Biochemist: The target is an AAA+ ATPase domain-containing protein from Pseudomonadota.

Target sequence: MLIVFAGRPGVGKTTLAKYLAVKLQTVYLRVDTIEQALIDSGDIAKENMGGAGYFVAYAIAKENLKMRQTVIADSVNPITLTRTAWDQVAKVSKVPIFNIEVICSDQAEHRNRVETRQVDIENLQLPSWQSVLDREYEHFNDVDLQIDTAHYTVEQAVDLIMSSISKIK

Starting minibinder: MSEEDREFLREVEEYMERYAEIAAELARRARESEDPKAAERILRRFHALYFALAFLFRYGRDEDGEIDPEIIALMRQILAEMRRME

Computed backbone of the complex, before any changes:
């Protein structure tokens, strides 16, 4: 199956996605990792990135899904275009998709996380709080599960995800 | 797919061949803009639309090489928006 995370920077989606990937022993794709590797190669400047990281992630996901591997996709996933492309990856691979939106409803805590979090990708520049606010993020109408990290621990959130996924065949 | 849809996909392919030229012109306009942050956001959106269009064109195909009518409608919207940015 294809499991797709969405959420603004700093909401805690990567922590959940990595924990879930280890627990389910899945392929894990992180768009930030792909984009930073492209920048580090010298082939793409950050301002010219556009959707290149997503394009690479879609191609790798499709290949692994065809080999019957479960794939977890970790990205902001902010707009209809990026979300529709994930839906198409699942459809042409003939696998179910499960969309998880991660939010942090405590705005002060969300801001604190953005401003204090540690870099976990070499050379990655973390966004400022203002940059997070300015980033385009459309309302997600068709999400299968929304997780608010202001109210759920990582363990509780992962248990809820696993329970919800087990109901899908 | 309809013949109209096949003709549209040929238009997409031709547009994609011109992408680098169009992107360079938009970058030149962005350097001359009175609002460089707004111009940079437009350029970033143009690149994002291109990669979405290219993905759907190349990988959005079923086993028969056909693209869903709903996806073709989305691609028409993407291309129209990209052309308005020129």
């Amino acid at each position: 199956m294809l499991i797709v995370f969405a959420g603004r920077p700093g909401v805690g989606k990567t922590t959940l996605a990595k924990y879930l990937a280890v627990k389910l022993q899945t392929v894990y794709l992180r768009v930030d990792t792909i984009e930073q590797a492209l920048i580090d190669s010298g082939d793409i400047a950050k301002e010219n990135m556009g959707g290149a990281g997503y394009f690479v992630a879609y191609a790798i996901a499709k290949e692994n899904l065809k080999m019957r591997q479960t794939v977890i996709a970790d990205s902001v996933n902010p707009i209809t275009l990026t979300r529709t492309a994930w839906d198409q990856v699942a459809k042409v691979s003939k696998v179910p998709i499960f969309n998880i939106e991660v939010i942090c409803s405590d705005q002060a805590e969300h801001r604190n996380r953005v401003e204090t979090r540690q870099v976990d990708i070499e050379n990655l520049q973390l966004p400022s709080w203002q940059s997070v606010l300015d980033r385009e993020y459309e309302h997600f109408n068709d999400v299968d599960l929304q997780i608010d990290t202001a109210h759920y621990t990582v363990e509780q959130a992962v248990d809820l995800i696993m329970s919800s996924i087990s109901k899908i065949k | 797919m309809s013949e109209e849809d096949r003709e549209f996909l040929r238009e997409v392919e031709e547009y994609m061949e011109r992408y680098a030229e169009i992107a360079a012109e938009l970058a030149r306009r962005a350097r001359e803009s009175e609002d460089p942050k707004a111009a940079e956001r437009i350029l970033r959106r143009f690149h994002a639309l291109y990669f979405a269009l290219a993905f759907l064109f190349r990988y959005g195909r079923d086993e028969d090489g056909e693209i869903d009518p709903e996806i073709i409608a989305l691609m028409r919207q993407i291309l129209a928006e990209m052309r308005r940015m020129e």

All structures and outcomes here are a model's predictions, plausible but not measured.

What does R58F/R61Q do to the binder?

Structural biologist: R58, on helix 2, has no lasting target contact, and R61, in the following loop, only grazes target K62 and V92. The pair is predicted to be deleterious, so the starting design remains the parent sequence. The candidate cannot be placed reliably on the target, which leaves the cause unclear.

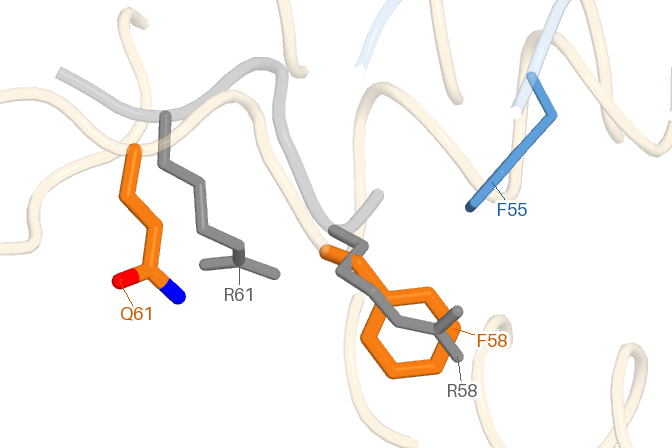
R58F/R61Q is shown with target F55, with old side chains in gray, new ones in orange and target residues in blue. In every panel, a dashed line is a polar contact in that particular model; only those that persist from model to model count as bonds in the text.

Biochemist: What about F51A/L74V?

Structural biologist: F51, on helix 2, lies against target G51, A52 and F55, and L74, on helix 3, against target L81 and T84. Predicted binding is much stronger, and this becomes the parent sequence. The binder shifts: A51 touches target G51 and F55, V74 meets target T84 and Q88, and K37 and R41 gain a salt bridge and a backbone hydrogen bond, respectively, with target D134. Smaller side chains may let the helices settle better, though neither mutation can be credited alone.

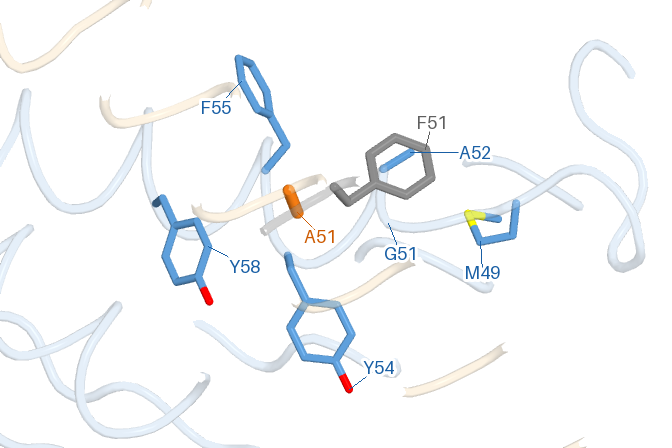
F51A is shown with target M49, G51, A52, Y54, F55 and Y58.

Biochemist: How does A48L fare?

Structural biologist: A48, on helix 2, scarcely reaches target T82. The mutation is predicted to be beneficial and is carried forward. Leucine packs against target Y54, P78 and I79, probably covering a hydrophobic patch that alanine leaves open.

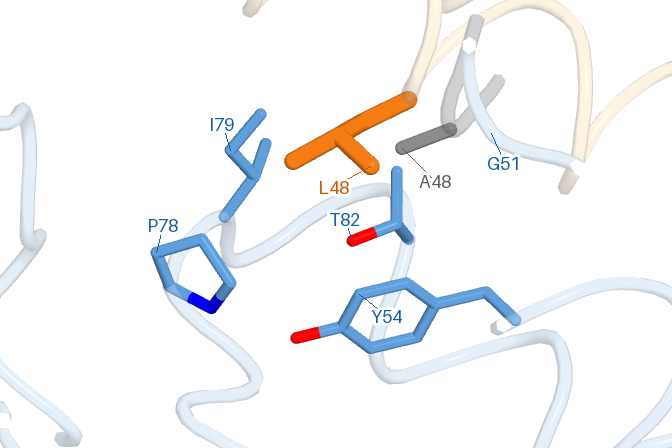
A48L is shown with target G51, Y54, P78, I79 and T82.

Biochemist: And R45A, one turn back along that helix?

Structural biologist: R45 rests on target I79 and E136 and forms salt bridges with E136 and E138. The change is predicted to be neutral, so the parent sequence keeps arginine. Alanine only brushes target I79. Exposed salt bridges may add little here, since water competes for the charges.

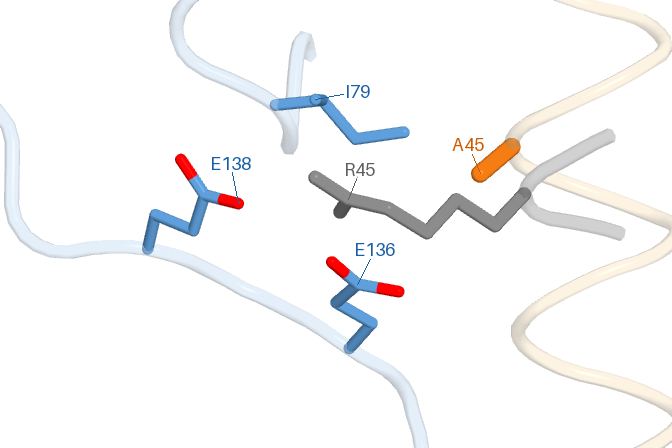
R45A is shown with target I79, E136 and E138.

Biochemist: What happens with R61K?

Structural biologist: This loop arginine has no persistent target contact in the parent sequence. The candidate comes out level in the prediction and is set aside. Lysine finds no partner either, as might be expected for a similar side chain outside the interface.

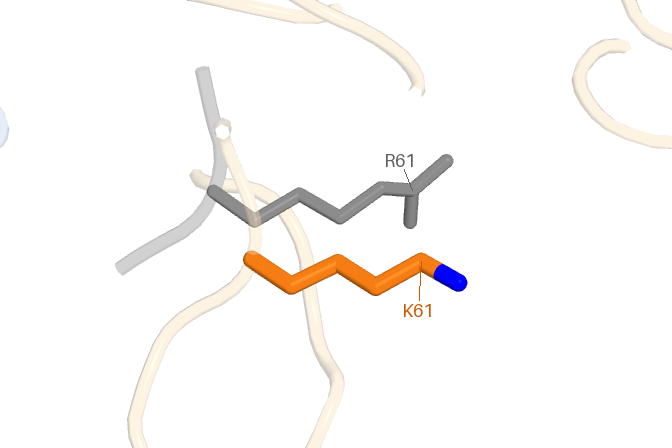
R61K is shown, with no target residue near enough to draw.

Biochemist: What does A54L/Q77W do?

Structural biologist: A54, on helix 2, touches target F55, and Q77, on helix 3, touches target L81. Predicted binding is about the same, and neither mutation is kept. L54 stays on target F55, while W77 spans target L81 and T84. Some packing appears elsewhere, but binder L48 loses target P78 and I79, and binder Y59 loses a hydrogen bond, so gains and losses may cancel.

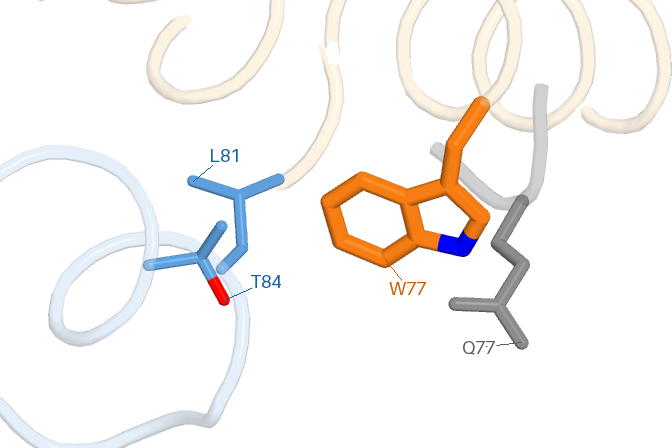
Q77W is shown with target L81 and T84.

Biochemist: And F55L/I71S?

Structural biologist: The binder's F55, on helix 2, nestles among target F55, Y58, A59, K62 and V89, while I71, on helix 3, leans on target Q88. This candidate comes out far behind in the prediction and is dropped. L55 contacts target Y58, A85 and V89, and S71 hydrogen-bonds to Q88. Leucine may fill that largely hydrophobic site less well than an aromatic ring, but losing the isoleucine could also matter.

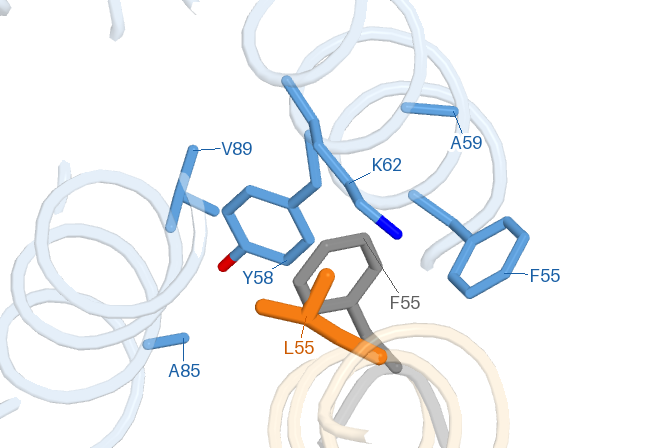
Binder F55L is shown with target F55, Y58, A59, K62, A85 and V89.

Biochemist: How about L48T/Y59F?

Structural biologist: L48 covers target Y54, P78 and I79. Y59, at the end of helix 2, touches target F55 and has a backbone hydrogen bond with target K62. Predicted binding is much weaker, so the parent sequence stands. No dependable bound arrangement emerges to explain why. Threonine, shorter and more polar, might suit the hydrophobic patch poorly, but this pair cannot separate the mutations.

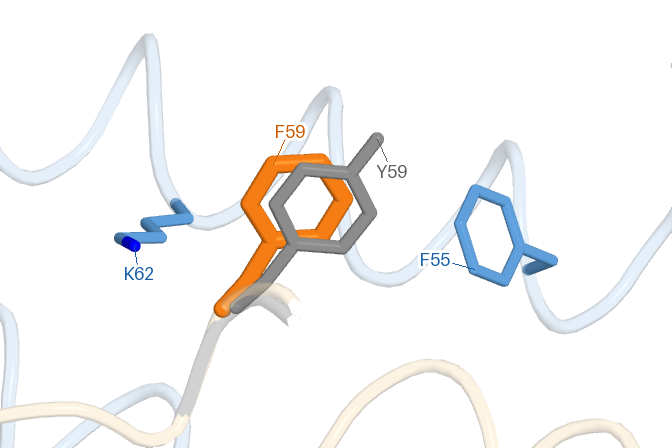
Y59F is shown with target F55 and K62.

Biochemist: What is the prediction for L49A?

Structural biologist: L49, on helix 2, sits against target L81. The candidate comes out ahead in the prediction and becomes the parent sequence. Alanine still touches L81, while binder L48, A51 and Y59 pick up target T82, F55 and A59, respectively. Binder L48 loses target P78 and I71 loses target Q88, but less bulk may seat helix 2 better overall.

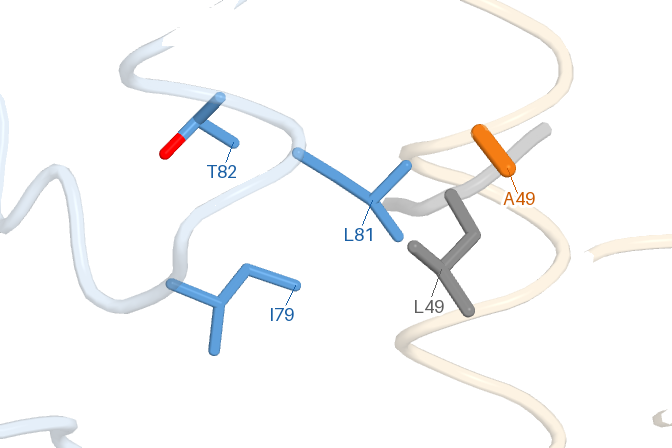
L49A is shown with target I79, L81 and T82.

Biochemist: And A49G at the same position?

Structural biologist: A49 has target L81 as its partner. Glycine is predicted to be neutral, and alanine stays. The contact with L81 nearly disappears, which suggests that avoiding bulk here matters more than the contact itself.

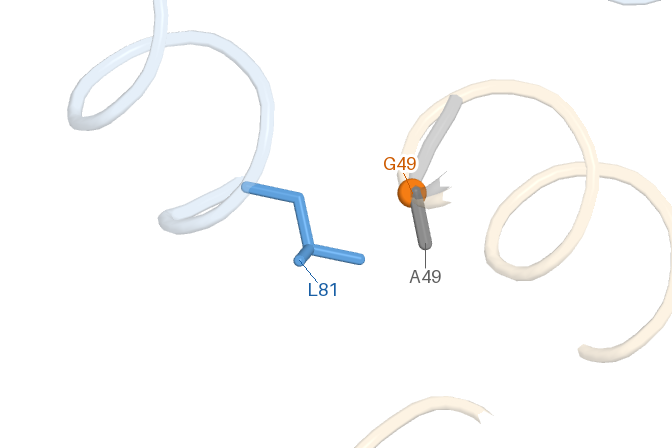
A49G is shown with target L81.

Biochemist: What does K37E do?

Structural biologist: K37, early in helix 2, lies against target D134 and forms a salt bridge with it. Predicted binding hardly changes, and lysine is retained. Glutamate puts a negative charge near the aspartate, which would ordinarily repel. Perhaps this edge of the interface is exposed enough for water to screen the charges.

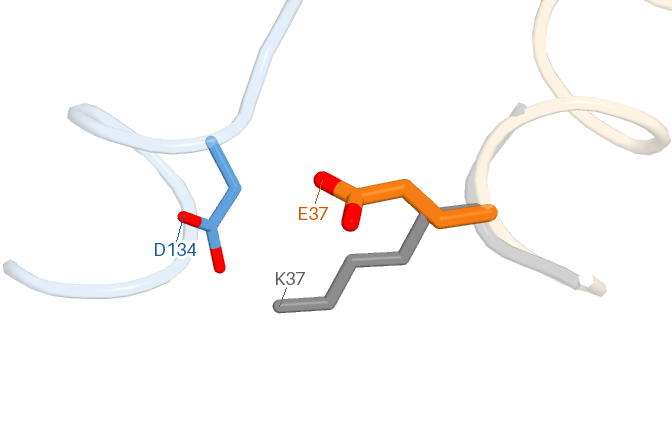
K37E is shown with target D134.

Biochemist: How does A54L/F57L compare?

Structural biologist: Both are on helix 2, where A54 touches target F55 and F57 has no consistent target contact. The pair is predicted to be neutral and is not carried forward. L54 still meets target F55, L57 stays clear, and binder Y59 trades its hydrogen bond with target K62 for packing. Position 54 seems to have room for leucine without profiting from it.

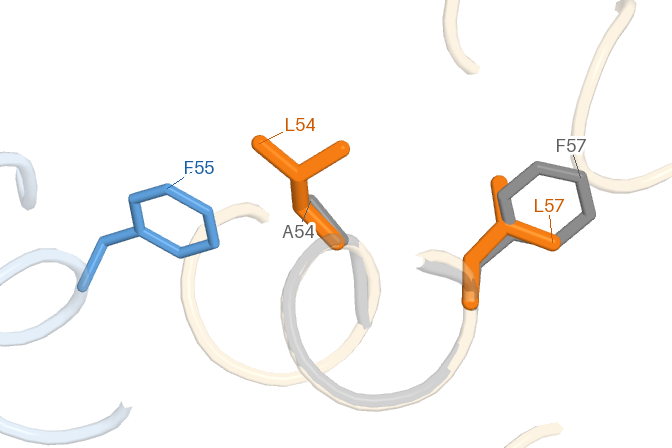
A54L/F57L is shown with target F55.

Biochemist: And A54S/Y59F?

Structural biologist: A54 and Y59 both touch target F55, and Y59 also has target A59 and the backbone hydrogen bond with K62. The candidate roughly ties with the parent sequence in the prediction and is set aside. S54 keeps its contact, and F59 lies against target F55, A59 and K62. Ring packing may make up for the missing hydrogen bond.

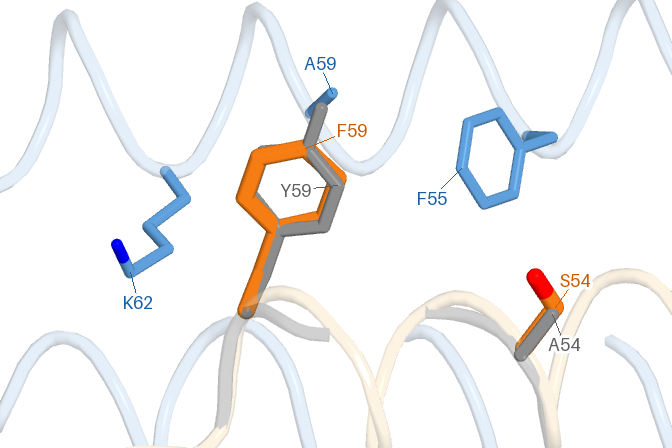
A54S/Y59F is shown with target F55, A59 and K62.

Biochemist: What about L48H?

Structural biologist: L48 now contacts target Y54, I79 and T82. Predicted binding is essentially unchanged, so leucine remains. Histidine reaches the same residues, suggesting that enough size to span the patch counts for more than strict hydrophobicity.

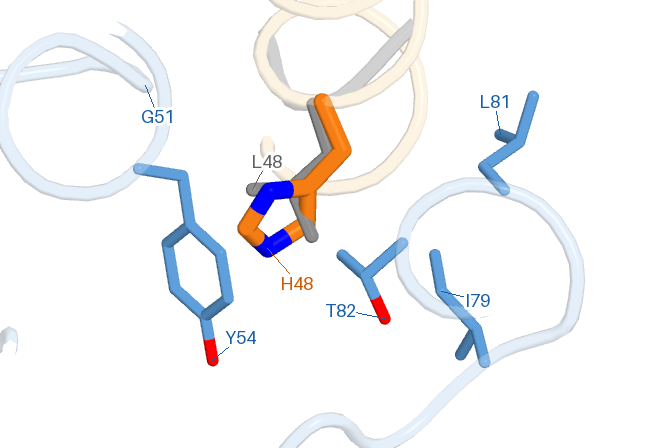
L48H is shown with target G51, Y54, I79, L81 and T82.

Biochemist: How does R41K fare?

Structural biologist: R41, on helix 2, rests against target E136. The mutation is predicted to be neutral and is not adopted. Lysine makes the same contact, presumably because it is also long and positively charged.

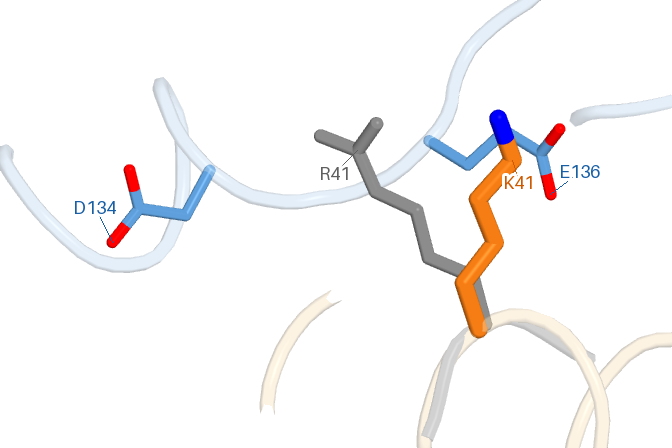
R41K is shown with target D134 and E136.

Biochemist: What does Y59F do by itself?

Structural biologist: Y59 touches target F55 and A59 and has its backbone hydrogen bond with K62. The candidate comes out even in the prediction, and tyrosine stays. Phenylalanine packs against the same residues, so the hydroxyl appears dispensable. That points toward L48T as the liability in L48T/Y59F, although threonine is never examined alone and that pair has a different parent sequence.

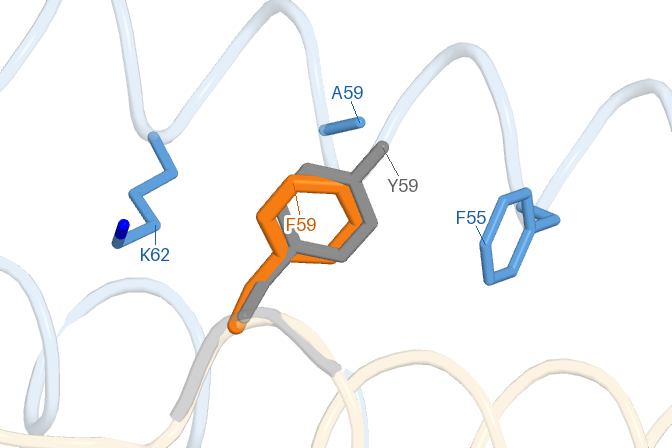
Y59F is shown with target F55, A59 and K62.

Biochemist: And A49V/A52Y?

Structural biologist: A49 touches target L81, while A52, a turn further along helix 2, only skims target Y58, L81 and A85. Predicted binding is weaker, and the pair is dropped. V49 keeps L81, and Y52 reaches target L81, T84, A85 and Q88. However, binder K37, L48 and E70 lose packing with target D134, I79 and K91, respectively. The added bulk may prop the binder away from the surface, and either mutation could be responsible.

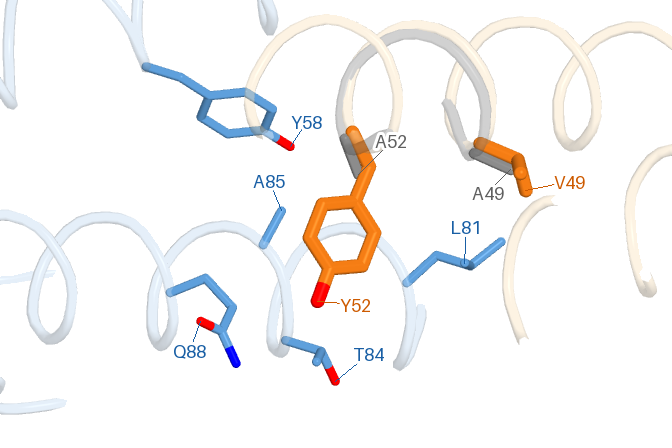
A49V/A52Y is shown with target Y58, L81, T84, A85 and Q88.

Biochemist: Which sequence ranks best overall?

Structural biologist: The one carrying A48L/L49A/F51A/L74V. Its predicted binding is much stronger than the starting design's, and its interface is modelled with confidence.

Final sequence: MSEEDREFLREVEEYMERYAEIAAELARRARESEDPKAAERILRRFHLAYAALAFLFRYGRDEDGEIDPEIIAVMRQILAEMRRME

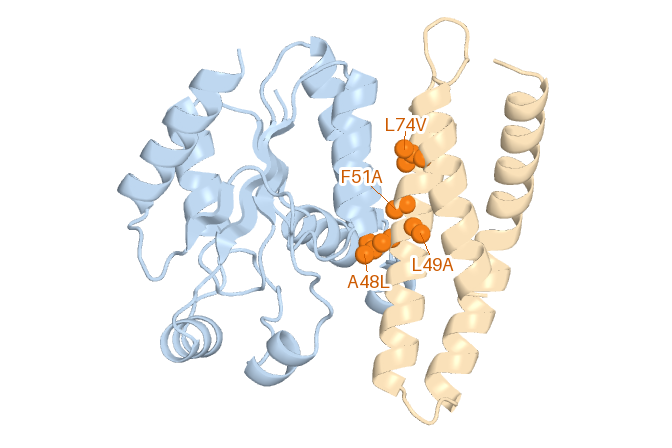
The whole final complex is shown with the target in pale blue, the binder in pale orange and side chains that differ from the start as orange spheres.

Biochemist: So what does this target want from a binder?

Structural biologist: The predictions favor a helix 2 that combines large contact residues with small neighbors. Binder position 48 does best with a side chain that spans target Y54, I79 and T82, such as leucine or histidine. Phenylalanine at 55 and either tyrosine or phenylalanine at 59 cover the surface around target F55, A59 and K62. Alanine or glycine suits 49, and alanine is favored at 51 and 52. Helix 3 adds valine at 74 against target Q88. The evidence for 51, 52, 55 and 74 comes only from paired mutations.

Binder K37, R41 and R45 face the target's acidic D134, E136 and E138, yet a single change at each is predicted to be neutral, and position 54 also seems tolerant. The combinations to avoid are F55L/I71S and L48T/Y59F above all, then R58F/R61Q and added bulk at 49 and 52 together. Overall, the predictions appear to favor a close fit along the helix over extra contacts or any one salt bridge.